The target is a DUF3168 domain-containing protein from Motilimonas pumila.

Target sequence: MAFNIEAFLKDTNSDLNLDSISRIVSEYVPYAKVHFDEGCPPFIDKHIKVTVSETDFGEAGDWTADVLLESGELVNQCAKEALLADGSNRIDIKEIGMVQARVRVYFRSDDEQKYTNTMIDLMSFLESIPNAAVYDSNQNKFVE

Starting binder sequence: SVRIVRIRVGNLDVVIIDRYGKLTDEIFRKTVRQMSILAPHLDPNLTIVVHVTEDKRLRVVPEPKPN

This is the structural model for those sequences.
Amino acid sequence: MAFNIEAFLKDTNSDLNLDSISRIVSEYVPYAKVHFDEGCPPFIDKHIKVTVSETDFGEAGDWTADVLLESGELVNQCAKEALLADGSNRIDIKEIGMVQARVRVYFRSDDEQKYTNTMIDLMSFLESIPNAAVYDSNQNKFVE
Amino acid sequence: SVRIVRIRVGNLDVVIIDRYGKLTDEIFRKTVRQMSILAPHLDPNLTIVVHVTEDKRLRVVPEPKPN
């Protein structure tokens, strides 16, 4: 089953952008192809695609995750919904309620469990983001 | 010396193997966190073996189930 893990950015003056995120992600998954996907605006914005291949040619058996930098009021609404769904009494509720940006990783299905280590490395990337609140939208819980 | 820690995370059986003395409280909590995220997406009939590397990374190695 595909799923998302989301890092809500509490720093209002973060200088993260797709270029800097791409470089950081590449450090966590040096074995993967990390590249830009131009998307299909206005429906799918430009984002980072992480591709892991069983073969040198990237054919059948390739697995991908997307790393997205998203901003605006939709992200703020998502952060507020996450607080409500989580329901815990976090010390940083006010900061999360004011969030306007997030880094989201979309993990594609891995029914054969071939890419567990890549998922671990991408989760480690998310946890490395300073002053981020990491949320599991599949289980509706913030990740400590 | 090798430290072996057996835990259950949701329905997932997890074995943590630390050959380098790097399994600190922080690394243990990170392991539990990441296994909690992954547990709904992993086969509950497998034992997940997590190696703590010398540089404090987590590496999952699939192991065959015992008979």

All structures and binding outcomes here are computer predictions, not measurements.

The first variant of the binder is Q34->R + K56->S + P62->F. On the binder's helix, Q34 lies against target M123 and hydrogen bonds to S124 and E127, while strand residues K56 and P62 have no lasting partner. The modelled interface improves, and this becomes the template. R34 adds contact with target I120 and forms a salt bridge with E127, F62 reaches Q113 and T116, and S56 stays free. Either new contact could outweigh the loss of binder K30's hydrogen bond to target S124.

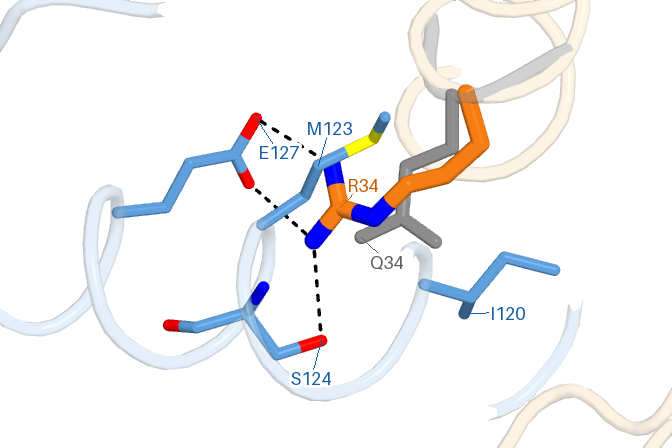
Q34->R beside I120, M123, S124 and E127, with the old side chain gray, the new one orange and target residues blue. Here and below, any dashes link polar atoms that lie close in one sampled model; some don't hold up in repeat predictions, and the text doesn't count them.

In R33->G + L58->F, helical R33 starts out salt-bridged to target E127 and E144, and strand residue L58 grazes N117 and I120. The variant comes out far behind in the prediction. F58 meets target I120, but G33 only brushes V143. Glycine gives up the side chain's contacts and probably loosens the helix.

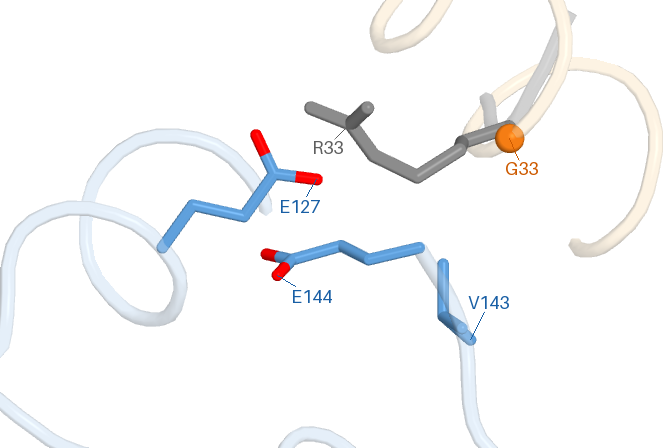
R33->G with target E127, V143 and E144.

H41->L + L42->H + R57->M alters helical H41, which rests on target F3, loop residue L42, which meets Q113, and strand residue R57, which skims Y28. The modelled interaction gets much weaker. L41 adds target M1, but H42 and M57 hardly engage. Binder L38 also loses target M119 and M123, suggesting a disturbed hydrophobic core.

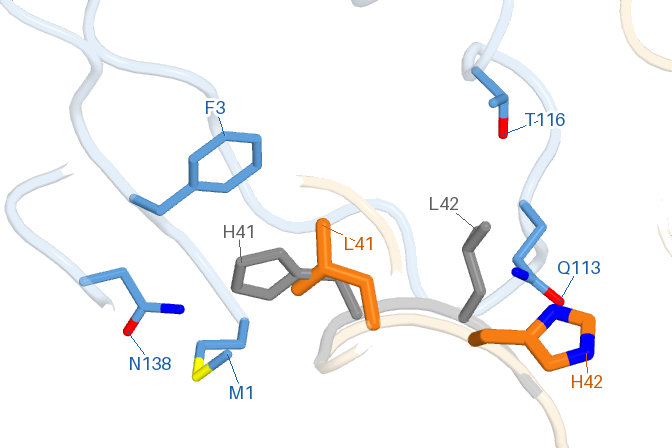
H41->L + L42->H near target M1, F3 and Q113.

I37->R + L38->V + V60->H changes the binder's nonpolar center. I37 touches target I5, M123 and V143, and L38 covers M119, I120 and M123. On the strand, V60 meets T116 and I120 and makes a backbone hydrogen bond to N117. The result ranks far worse, with no reliable binding mode. Charged and polar groups likely suit this greasy surface poorly.

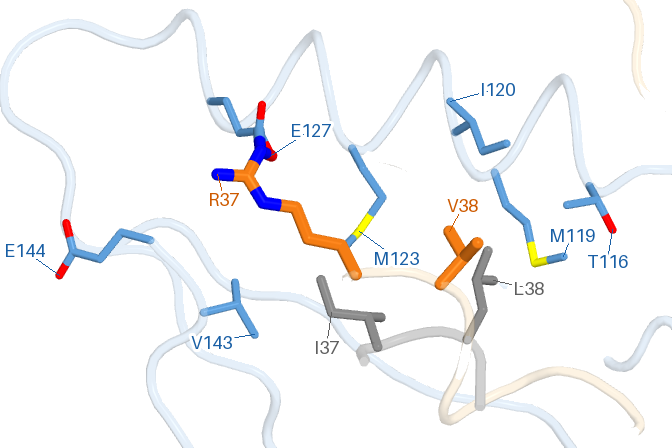
I37->R + L38->V near target M119, I120, M123 and V143.

R33->P + S36->T replaces the arginine paired with target E127 and E144 and the helical serine that has a backbone hydrogen bond to Q139. This is computed to be very unfavorable, and the binder's placement becomes uncertain. Proline lacks the amide hydrogen a helix needs and may distort this one.

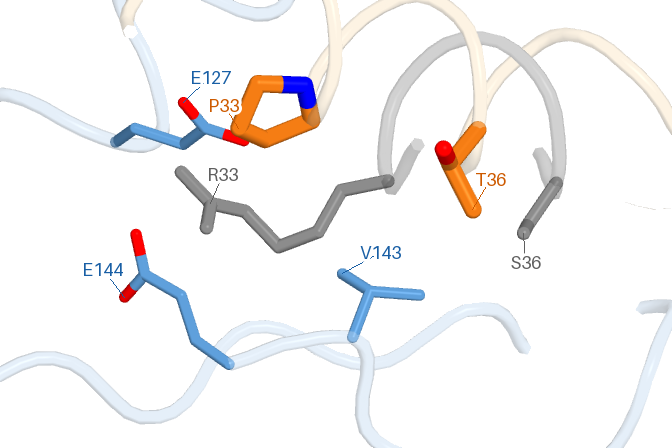
R33->P + S36->T with target E127, V143 and E144.

With R57->Y + F62->S, the original side chains lie lightly on target Y28 and against Q113 and T116, respectively. The modelled interface deteriorates sharply. Y57 finds no stable partner, and S62 hydrogen bonds to target Q113, probably a poor trade for the surface the ring buried.

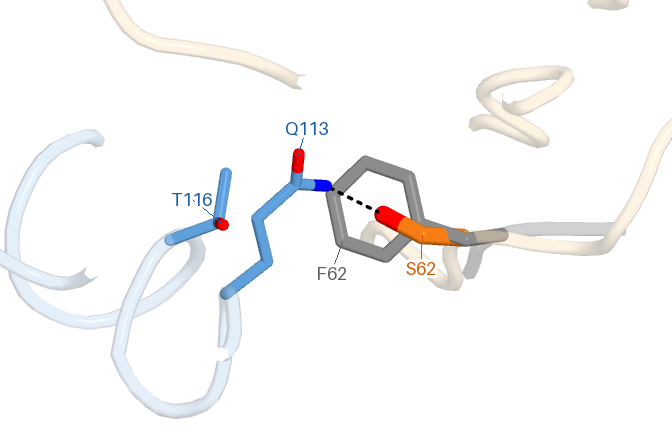
F62->S with target Q113 and T116.

Next is R33->K + M35->I + L42->F. R33 pairs with target E127 and E144, helical M35 grazes I120, and L42 touches Q113. In the prediction, the variant falls far behind. K33 keeps target E144 and hydrogen bonds to the V143 backbone, I35 is disengaged, and F42 adds T116. Lost salt bridges, from position 33 to E127 and from binder R59 to target D121, may contribute, though the cause is unclear.

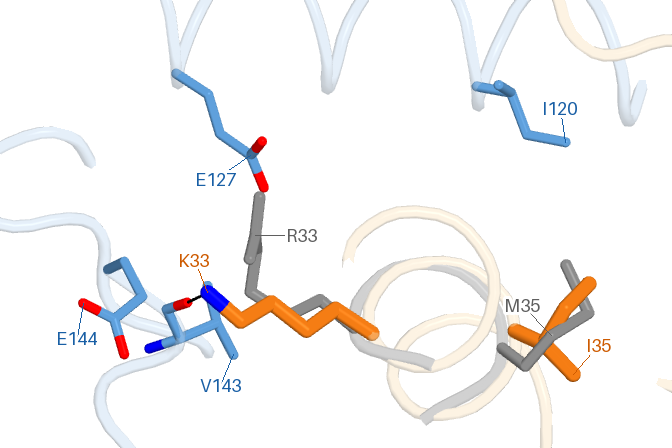
R33->K + M35->I near target I120, E127, V143 and E144.

K30->E + R59->Q + F62->Y involves helical K30, just touching target E127, strand residue R59, lying on N117 and salt-bridged to D121, and F62, against Q113 and T116. It ranks much worse, and no dependable complex emerges. Removing positive charges and adding a negative one plausibly clashes with this acidic part of the target.

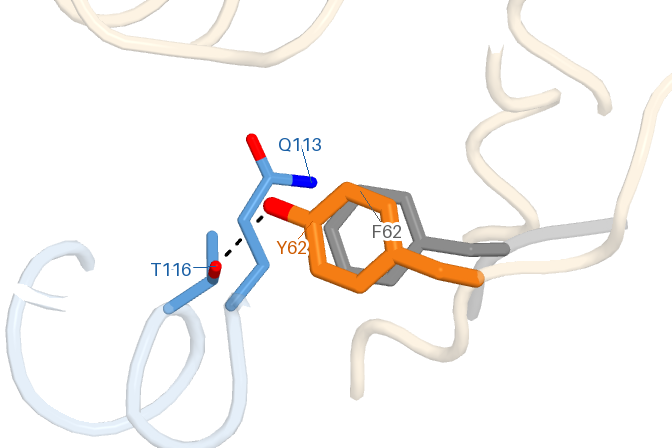
F62->Y with target Q113 and T116.

In R34->A + L58->F + F62->W, R34 begins in contact with target I120, M123, S124 and E127, L58 skims N117 and I120, and F62 covers Q113 and T116. The modelled interaction weakens greatly. A34 scarcely reaches the target, F58 meets I120, and W62 hydrogen bonds to the Q113 backbone but leaves T116. Reduced packing at 34 and 62 is one possible cause.

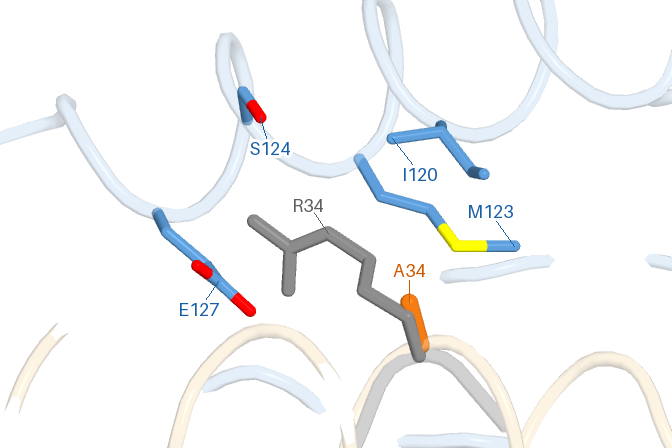
R34->A with target I120, M123, S124 and E127.

R33->Y + R34->T + R59->H exchanges arginines that form salt bridges: R33 with target E127 and E144, R34 with E127, and R59 with D121. The prediction is essentially unchanged, and the template stays. Y33 lies against target V143 and E144, T34 touches I120, and H59 hydrogen bonds to N117. Packing and hydrogen bonding can apparently stand in for these charge pairs.

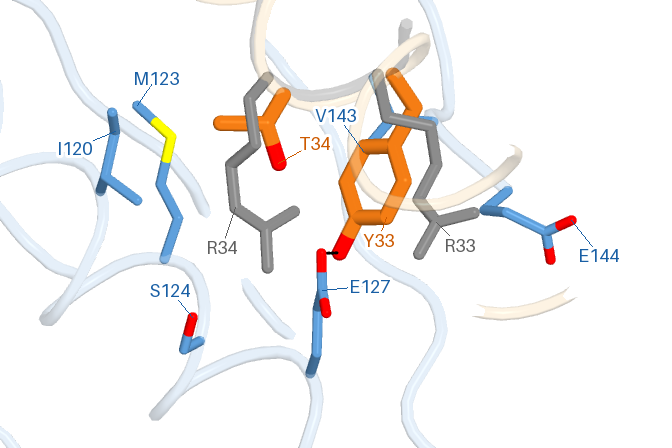
R34->T + R33->Y near target I120, E127, V143 and E144.

For M35->L + I37->A + D43->R, M35 starts at the edge of target I120, I37 sits among I5, M123 and V143, and loop residue D43 has a backbone hydrogen bond to Q113. The combination is computed to be strongly unfavorable. L35 is disengaged and R43 keeps the bond to Q113, but A37 retains only target M123, probably leaving the hydrophobic patch underfilled.

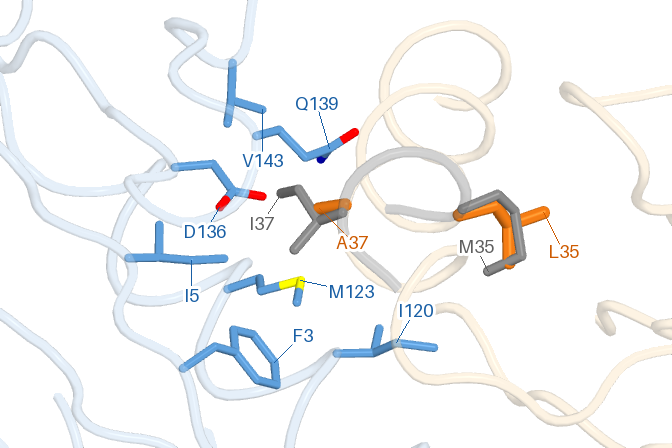
I37->A + M35->L near target I5, I120, M123 and V143.

L38->V + F62->L shrinks the side chains covering target M119, I120 and M123, and Q113 and T116, respectively. The modelled interface deteriorates substantially. V38 keeps only M123 and L62 only Q113, so both seem too small for their sites.

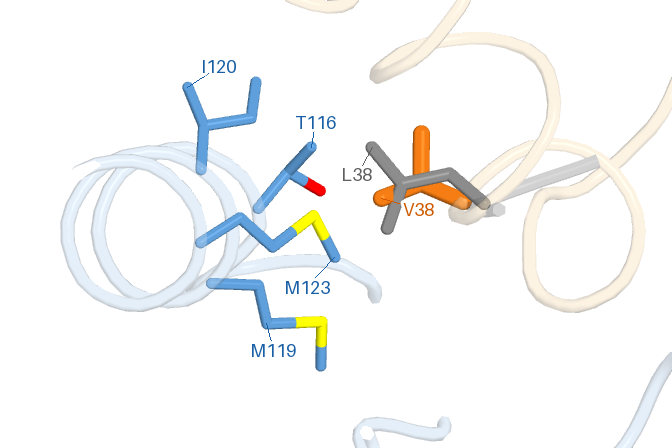
L38->V with target T116, M119, I120 and M123.

R33->P + L38->V + L42->Q affects the binder's links to target E127 and E144, to M119, I120 and M123, and to Q113, in that order. It comes out far behind, without a trustworthy predicted arrangement. Helix distortion and thinner nonpolar packing may both contribute.

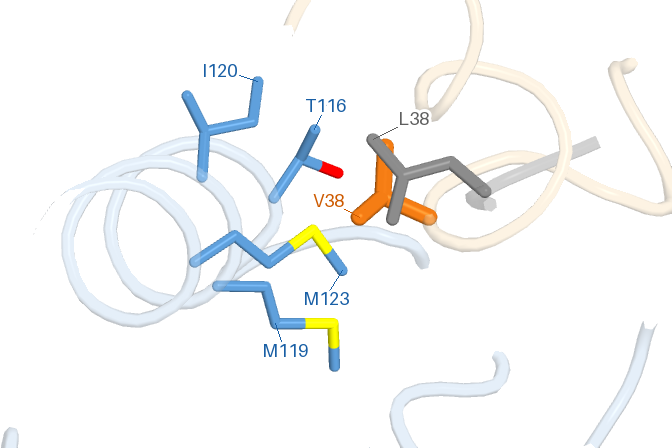
L38->V beside target M119, I120 and M123.

In L46->V + F62->L, strand residue L46 only brushes target Q113, while F62 rests on Q113 and T116. The modelled interaction becomes much weaker. V46 still brushes Q113, and L62 again loses T116. That points toward the missing ring, although V46 could also affect the binder's fold.

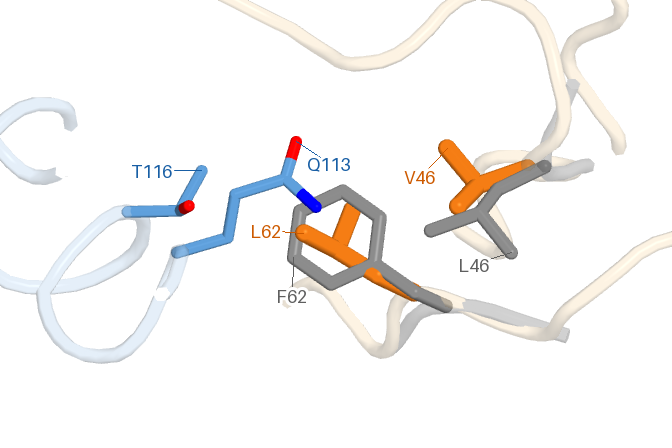
F62->L + L46->V with target Q113 and T116.

L38->F + D43->E + V60->L enlarges L38, set against target M119, I120 and M123, D43, bonded through the backbone to Q113, and V60, which meets T116, N117 and I120. The variant ranks far worse and cannot be placed with confidence. Extra bulk may crowd the area around target I120.

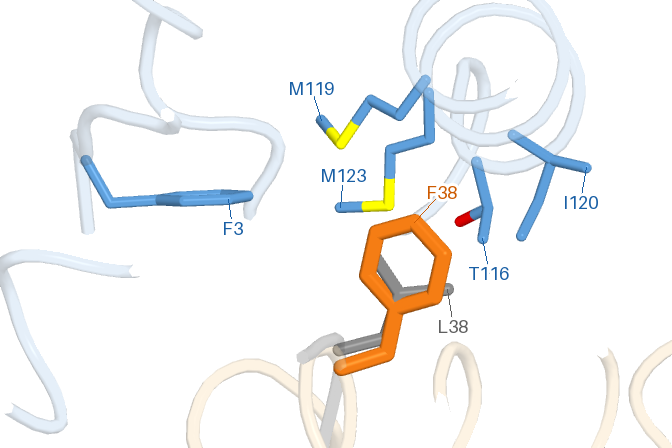
L38->F near target T116, M119, I120 and M123.

R34->M + I37->V alters R34, which spans target I120, M123, S124 and E127, and I37, which contacts I5, M123 and V143. It comes out ahead in the prediction and becomes the template. M34 lies along target M123 and E127, while V37 keeps isoleucine's partners and adds a backbone hydrogen bond to Q139. Binder K30 regains its bond to target S124. The slimmer side chains may let the helix seat better, though neither is tested alone.

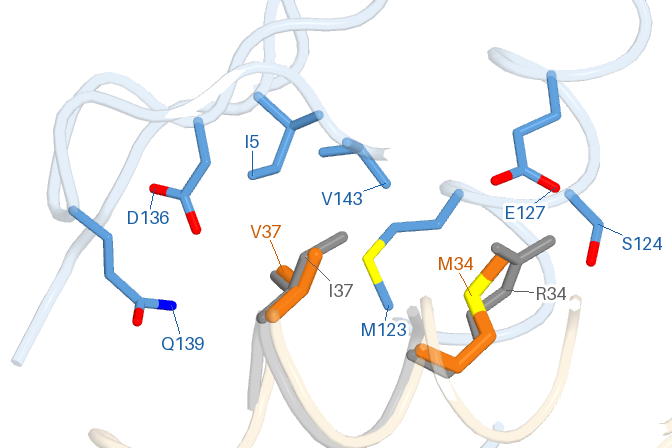
I37->V + R34->M near target I5, M123, E127, Q139 and V143.

R33->Y + R59->H is made on this template, where R33 pairs with target E127 and touches V143 and E144, and R59 pairs with D121. The modelled interface deteriorates. Y33 keeps V143 and E144, and H59 rests on N117, but their salt bridges disappear, as do the hydrogen bonds from binder K30 and V37. Both replacements were tolerated alongside T34 and I37, so their effect seems to depend on their neighbors.

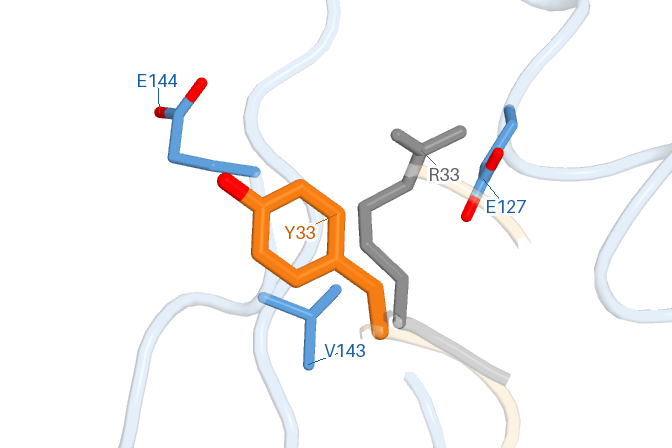
R33->Y with target E127, V143 and E144.

The best design carries Q34->M + I37->V + K56->S + P62->F. It ranks far better than the start, and its interface is predicted with confidence.

Final binder sequence: SVRIVRIRVGNLDVVIIDRYGKLTDEIFRKTVRMMSVLAPHLDPNLTIVVHVTEDSRLRVVFEPKPN

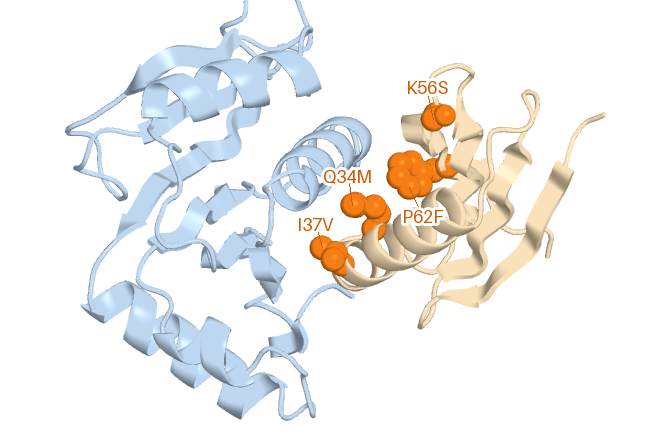
The final complex, with the target pale blue, the binder pale orange and side chains that differ from the start as orange spheres.

The predictions favor a binder whose helix fits closely over the target's nonpolar I5, M119, I120, M123 and V143. That means valine or isoleucine at binder position 37, leucine at 38 and methionine at 34, although 34 accepts other chemistry in some combinations. On the strand, they favor valine at 60 against target T116 and I120, and phenylalanine at 62 across Q113 and T116.

Around this center, the favored design keeps K30 for target S124, R33 for E127, and R57 and R59 for D121, with H41 on F3 and L42 on Q113. Judging from combined replacements, the predictions disfavor glycine or proline at 33, alanine or arginine at 37, smaller or bulkier residues at 38 and 60 among those tried, serine, leucine, tyrosine or tryptophan at 62, and negative charge facing target E127.